Student: What is the target?

Tutor: It is a DUF4398 domain-containing protein from Marinobacterium, possibly just one domain of it.

Student: These are the target and the starting 76-residue minibinder.

Target: MPRNLLAAPLLLSLLGCQIPDALQPIASNRGPACYVSNDALAGLLLQQQRYLNQSDQARRQQLAQVIKSNDKALEALLLTSPMASAEQFDQGRSLLTSLPLYPSADCTADRYLDIQKSQLEPRQQQLTLIQQQSARIQQQNAQISELKRKIEALTDLEQEITRQRKDL

Binder: MKERIIEEASKVFKDDPEALERLEALIQQLQNSENKQEALEAIIEFLVKNPKKGSPKTRKDILEFLILIRFYMMNF

The predicted pose of the binder on its target:
């Protein structure tokens, strides 16, 4: 019934994670630290996924709360979501690019955010293409409307000429 | 892509067959569900609740698995 088994305790690393940064008086000689701790990554992913599942109203409320709580990493993830407006995406891109990420092998959350950052250019290219296609459709619709107006004018003229011929 | 996700889950939860069984059921639900986003949320929520039992290496492996699932559902 022994279960198991990986009985190697994690207590030493847990103790390290329990010390808040505010209690470190002078740590200027430490090597680079992860911008987002690995322990926070699961919460980021869950809140990001919940954001994608919510209604537009609930998304606005969640985003407002995240901004108020000053969670810059989560804010950047929400602002660069697939349903983001062009304004939100630009704000999120600027924010995500500004984060002092350290995407080493030991900083899993920072690596996740760095990968999201690397997806910004392809995503922006897709948005630009959609905007160009929409503008093209609007231009074509305007051309169709102008042609319809010309056809109507020619039809009216043809009817007037036919009416003038018929007076006999 | 199911084969790859199941294979990675088996590696991560090698020493916790109860967790693996539940995770496999959630992955199957993800494949069969019309609401993929809700099914994915359930998987993430399950994985968030289980890291408390693992070693530091096991927790990192769970986080890497979370990233893998996130990317498969996003467009890979």
């Amino acid at each position: 019934m022994p279960r198991n088994l990986l009985a190697a305790p994690l207590l030493l690393s847990l103790l390290g994670c329990q010390i808040p940064d505010a209690l470190q008086p002078i740590a200027s000689n430490r090597g680079p630290a992860c911008y987002v701790s690995n322990d926070a990554l699961a919460g980021l992913l869950l809140q990001q996924q919940r954001y994608l599942n919510q209604s537009d109203q609930a998304r606005r409320q969640q985003l407002a709360q995240v901004i108020k709580s000053n969670d810059k990493a989560l804010e950047a993830l929400l602002l660069t979501s697939p349903m983001a407006s062009a304004e939100q995406f630009d704000q999120g891109r600027s924010l995500l690019t500004s984060l002092p990420l350290y995407p080493s092998a030991d900083c899993t959350a920072d690596r996740y955010l760095d990968i999201q950052k690397s997806q910004l250019e392809p995503r922006q290219q897709q948005l630009t293409l959609i905007q160009q296609q929409s503008a093209r459709i609007q231009q074509q619709n305007a051309q169709i409307s102008e042609l319809k107006r010309k056809i109507e004018a020619l039809t009216d003229l043809e009817q007037e000429i036919t009416r003038q011929r018929k007076d006999l | 892509m199911k084969e790859r996700i199941i294979e990675e889950a088996s590696k991560v939860f090698k020493d916790d067959p109860e967790a693996l069984e539940r995770l496999e059921a959630l992955i199957q639900q993800l494949q069969n569900s019309e609401n993929k986003q809700e099914a994915l949320e359930a998987i993430i929520e399950f994985l968030v609740k289980n890291p408390k039992k693992g070693s530091p290496k096991t927790r990192k492996d769970i986080l890497e698995f979370l990233i893998l699932i996130r990317f498969y559902m996003m467009n890979f």

Where do they meet?

Tutor: Binder helices 3 and 4 cover a mostly helical site, spanning target N38 to N53 and A105 to Q116. Target L41, A42, L45, L46 and Y112 offer nonpolar surface, with polar Q49, R50, N53 and R111 nearby. All the structures and binding outcomes here come from computation, not measurement.

Student: What's the effect of binder mutations L66F+I67T on binding?

Tutor: Strongly negative, in the prediction. On helix 4, L66 rests against target A42 and L45, and I67 against L41 and Y112. The variant has no reliable pose, so crowding by phenylalanine or lost packing with threonine are only guesses.

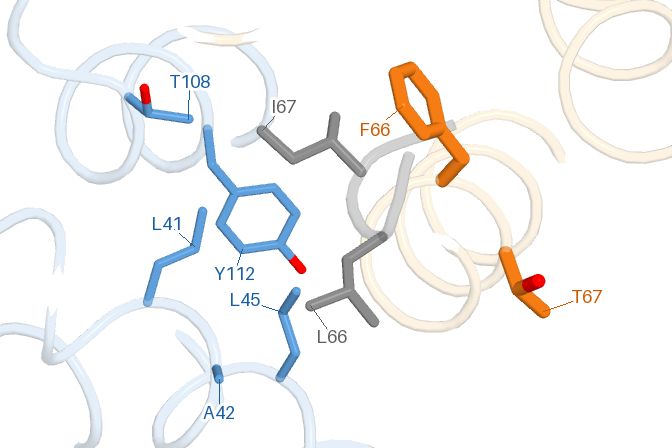
L66F+I67T near target L41, A42, L45 and Y112, with old side chains gray, new ones orange and target residues blue. Dashes in these pictures mark polar contacts in a single prediction; the text goes by what most predictions agree on, which may be fewer bonds.

Student: Is Q37T+R70H likely to gain or lose affinity?

Tutor: It is predicted to lose affinity. Binder Q37, on helix 3, hydrogen-bonds to target Q49 and N53, while R70, on helix 4, lies against L45, Q48 and Y112 and bonds to Q49. The shorter replacements may not reach, but the new pose is too uncertain to tell.

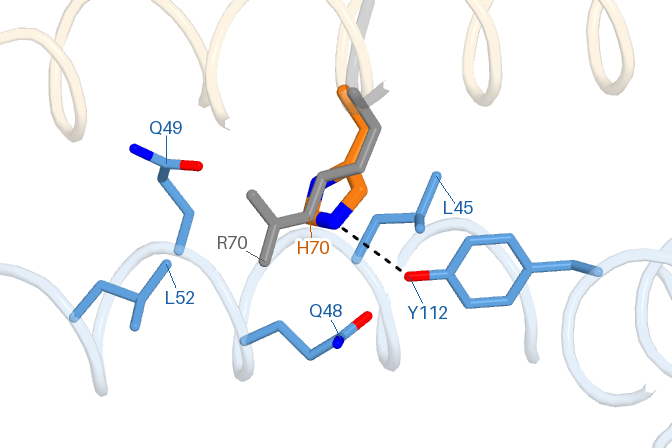
R70H beside target L45, Q48, Q49 and Y112.

Student: What happens if we go with Q37F+E38D?

Tutor: Predicted binding gets weaker. Phenylalanine lacks the amide with which binder Q37 bonds to target Q49, and its neighbor E38 only grazes target N53. With no dependable pose, neither mutation can be singled out.

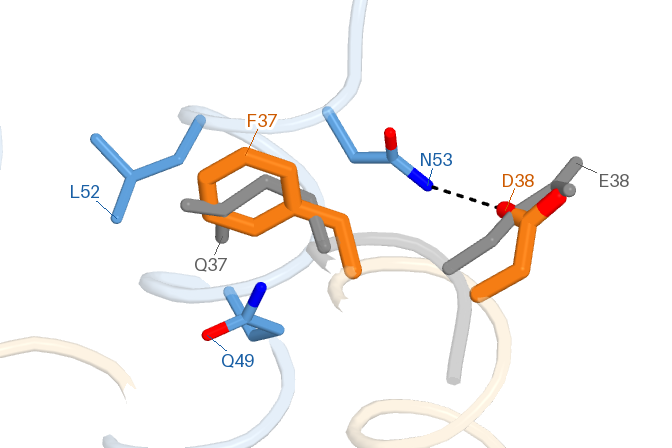
Q37F+E38D near target Q49, L52 and N53.

Student: Does N35D gain or lose affinity against the best design so far?

Tutor: Neither; modelled affinity is about the same. This binder loop position makes no lasting target contact as either residue. We keep the starting design.

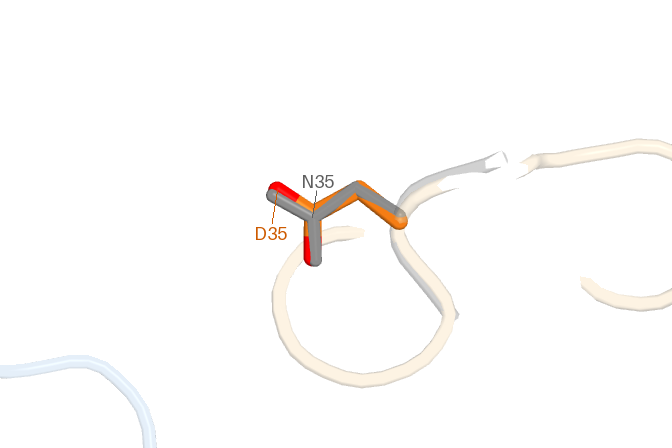
N35D, with the old binder overlaid on the new pose and no target residue close enough to draw.

Student: What's the effect of I67F?

Tutor: Strongly negative for predicted binding. Binder I67 fits against target L41 and Y112. Phenylalanine is also hydrophobic, so its bulk or shape may be the problem, though there is no trustworthy pose to check.

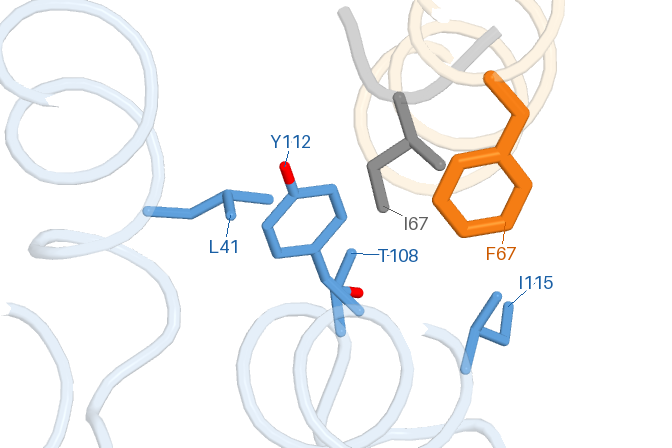
I67F among target L41, T108, Y112 and I115.

Student: Is Q37N+I44L likely to gain or lose affinity?

Tutor: It is predicted to gain a lot, and becomes the best design so far. Both helix 3 positions keep their partners: N37 bonds to target Q49 and N53, and L44 nestles against L45, L46 and Q49. The pose shifts, however. Binder L63 meets target T108, K60 moves away from the like charge of R111, and E64 loses its bonds to T108 and R111. Leucine's different branching may seat the helix better, but the two mutations aren't separated.

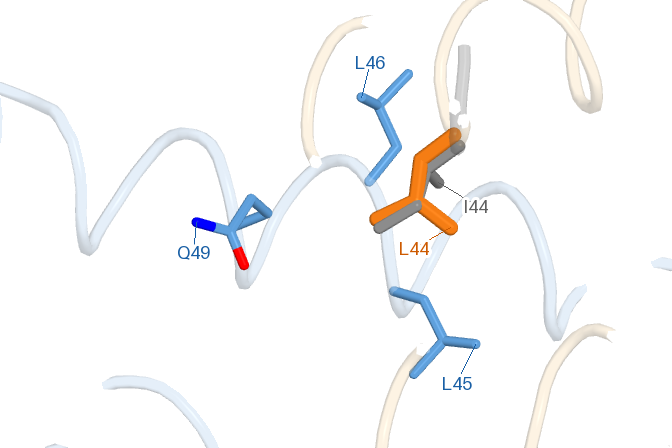
I44L against target L45, L46 and Q49, with the old binder overlaid on the new pose.

Student: What happens with L40Q on top of that?

Tutor: Predicted binding improves, and this is carried forward. Binder L40, on helix 3, only leans on target Q49. Glutamine keeps that contact and adds a hydrogen bond, plausibly a better match for a polar partner. Binder E64 also regains its salt bridge to R111, although N37 gives up a bond to Q49 and I67 leaves L41.

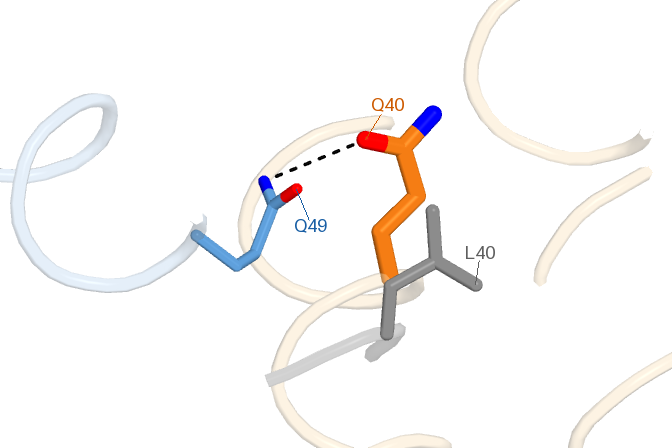
L40Q beside target Q49.

Student: Does E24L+L63D gain or lose affinity?

Tutor: It gains in the model, becoming the best design so far. Binder position 24, on helix 2, has no stable target contact either way. On helix 4, L63 touches target N38, L41 and T108, whereas D63 keeps only T108. Elsewhere, binder K52 forms a salt bridge with target D39 and E64 bonds to T108 again, while N37 loses its backbone bond to Q49 and R70 a bond to Y112. The new polar contacts may outweigh the losses, but neither mutation can take the credit alone.

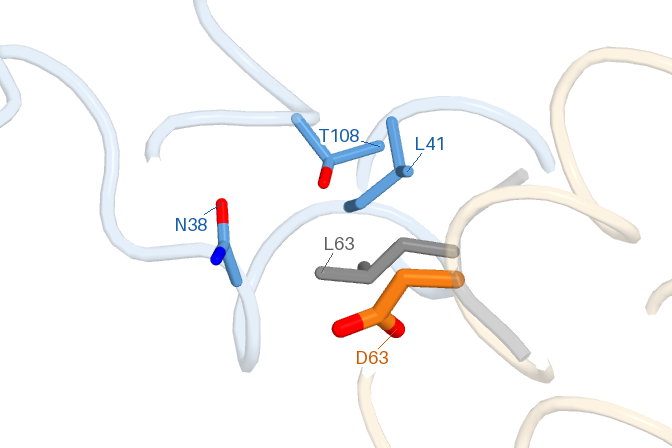
L63D near target N38, L41 and T108, with the old binder overlaid on the new pose.

Student: What's the effect of A25K+Q40L?

Tutor: Strongly negative, by prediction. Binder position 25, on helix 2, stays clear of the target. L40 still touches target Q49 but cannot hydrogen-bond to it. Binder N37 picks up bonds to Q49, apparently without compensating, and the bridge from K52 to target D39 disappears.

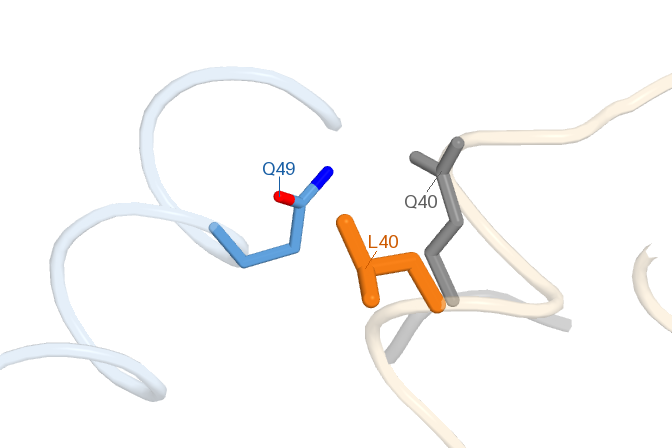
Q40L next to target Q49.

Student: Is V48I+R70T likely to gain or lose affinity?

Tutor: It is expected to lose a great deal. Binder position 48, on helix 3, covers target A42 and L46 either way. R70 by now lies along L45 and Y112 and hydrogen-bonds to Q48 and Q49, while T70 reaches only L45. That makes R70T the likelier cause.

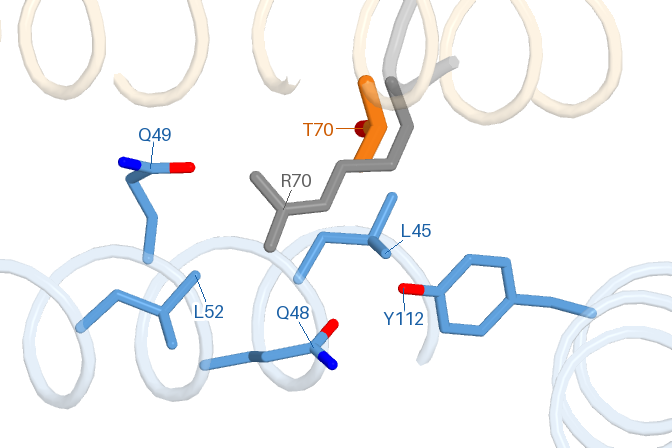
R70T near target L45, Q48, Q49 and Y112.

Student: What happens with R70T alone?

Tutor: Predicted binding gets much weaker, so this mutation is enough by itself. Again only the contact with target L45 survives, and a new salt bridge from binder K60 to target D106 doesn't rescue it. Arginine probably suits this spot because its long stem packs while its tip donates hydrogen bonds.

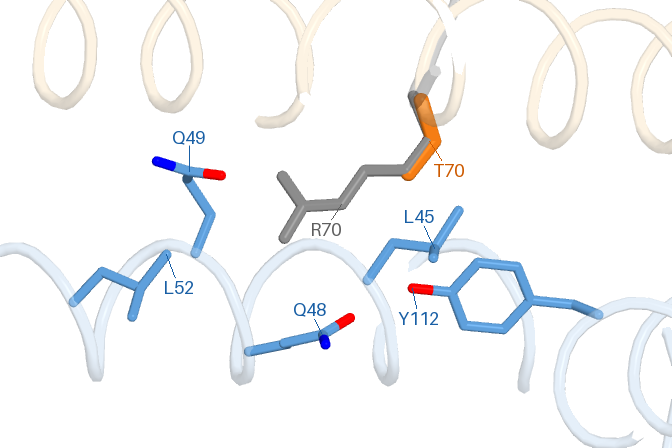
R70T with target L45, Q48, Q49 and Y112.

Student: Does D61R+L66M gain or lose affinity?

Tutor: It loses heavily in the model. Binder position 61, on helix 4, has no persistent target contact before or after. L66 sits on target L41 and A42, whereas M66 sits on A42 and L45. Binder L44 and V48 also lose touch with L46, suggesting a disturbed hydrophobic patch.

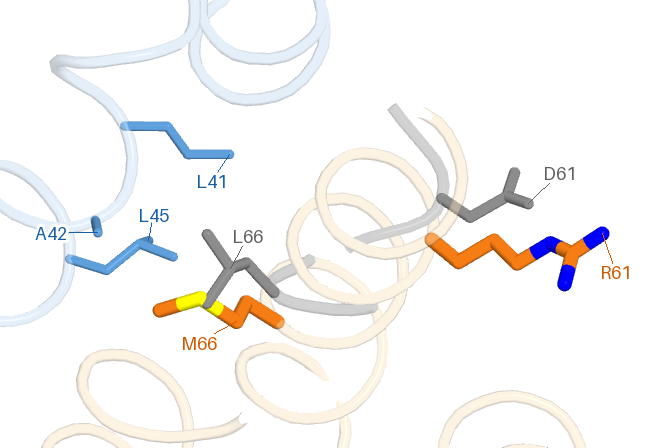
D61R+L66M, with target L41, A42 and L45.

Student: What's the effect of F65L+R70T?

Tutor: Strongly negative, as computed. Binder position 65, on helix 4, doesn't engage the target as either residue. T70 now touches only target Y112, without bonds to Q48 or Q49. A new bridge from binder R59 to target D39 doesn't make up for it.

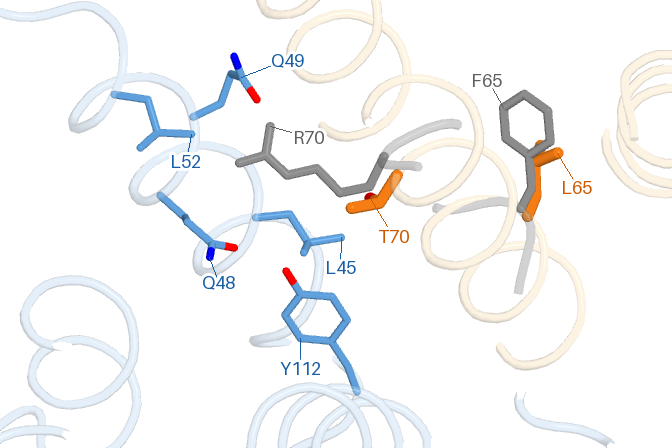
F65L+R70T, with target L45, Q48, Q49 and Y112.

Student: Is L66M alone likely to gain or lose affinity?

Tutor: A large loss is predicted, even without D61R. Methionine again trades target L41 for L45, binder V48 leaves L46, and K52 parts from D39. Leucine's compact branch probably fits here better than a longer, flexible chain.

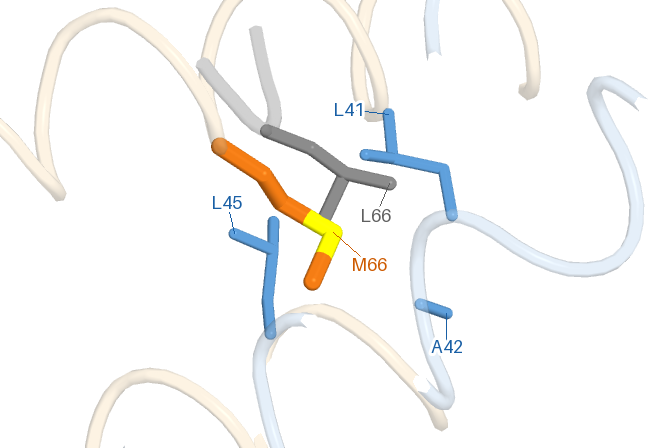
L66M against target L41, A42 and L45.

Student: What happens with Q40L alone?

Tutor: Predicted binding gets much weaker, even without A25K. The hydrogen bond from binder position 40 to target Q49 goes, as do the links from K52 to D39 and E64 to T108. Binder N37 again bonds to Q49 instead. Together with the earlier L40Q result, this supports glutamine here.

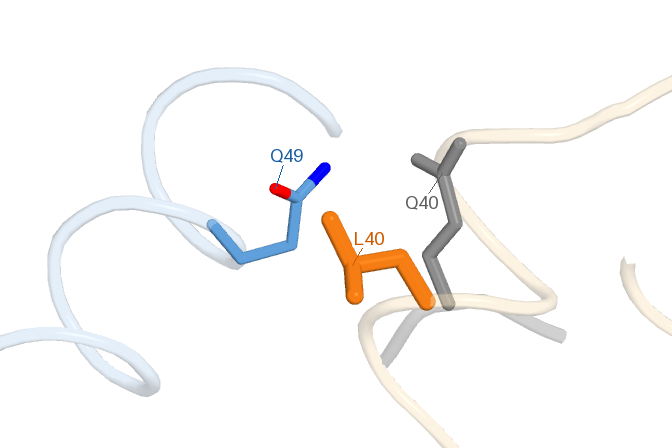
Q40L alongside target Q49.

Student: Which design is best overall?

Tutor: The one carrying E24L+Q37N+L40Q+I44L+L63D. It has a confidently modelled interface and is predicted to bind far better than the start.

Its sequence is: MKERIIEEASKVFKDDPEALERLLALIQQLQNSENKNEAQEAILEFLVKNPKKGSPKTRKDIDEFLILIRFYMMNF

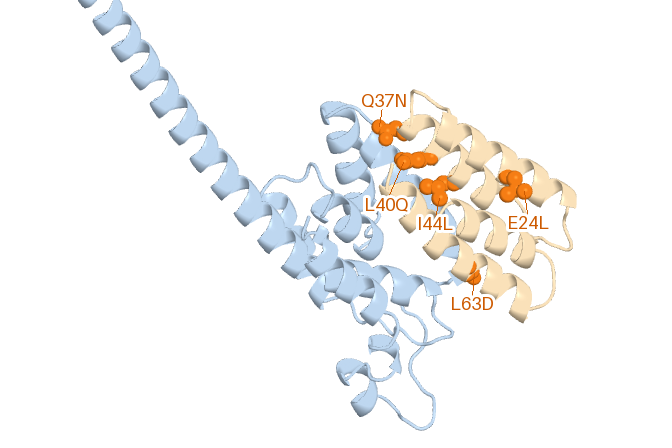
The final complex, with the target pale blue, the binder pale orange and side chains that differ from the start as orange spheres.

Student: So what does this target want from a binder?

Tutor: The predictions favor aliphatic side chains at binder L44, V48, L66 and I67, covering target L41, A42, L45, L46 and Y112, with F71 against Y112 and I115. Around these, they favor polar partners: glutamine at binder 40 for target Q49, and arginine at 70 for Q48 and Q49.

The best design also pairs binder E41 and E45 with target R50, K52 with D39, and E64 with R111, though none is tested directly. N37, L44 and D63 arrive only in paired mutations, so their individual worth is uncertain.

The predictions disfavor threonine at 70, leucine at 40, methionine at 66 and phenylalanine at 67. In the hydrophobic patch, shape seems to matter as much as hydrophobicity.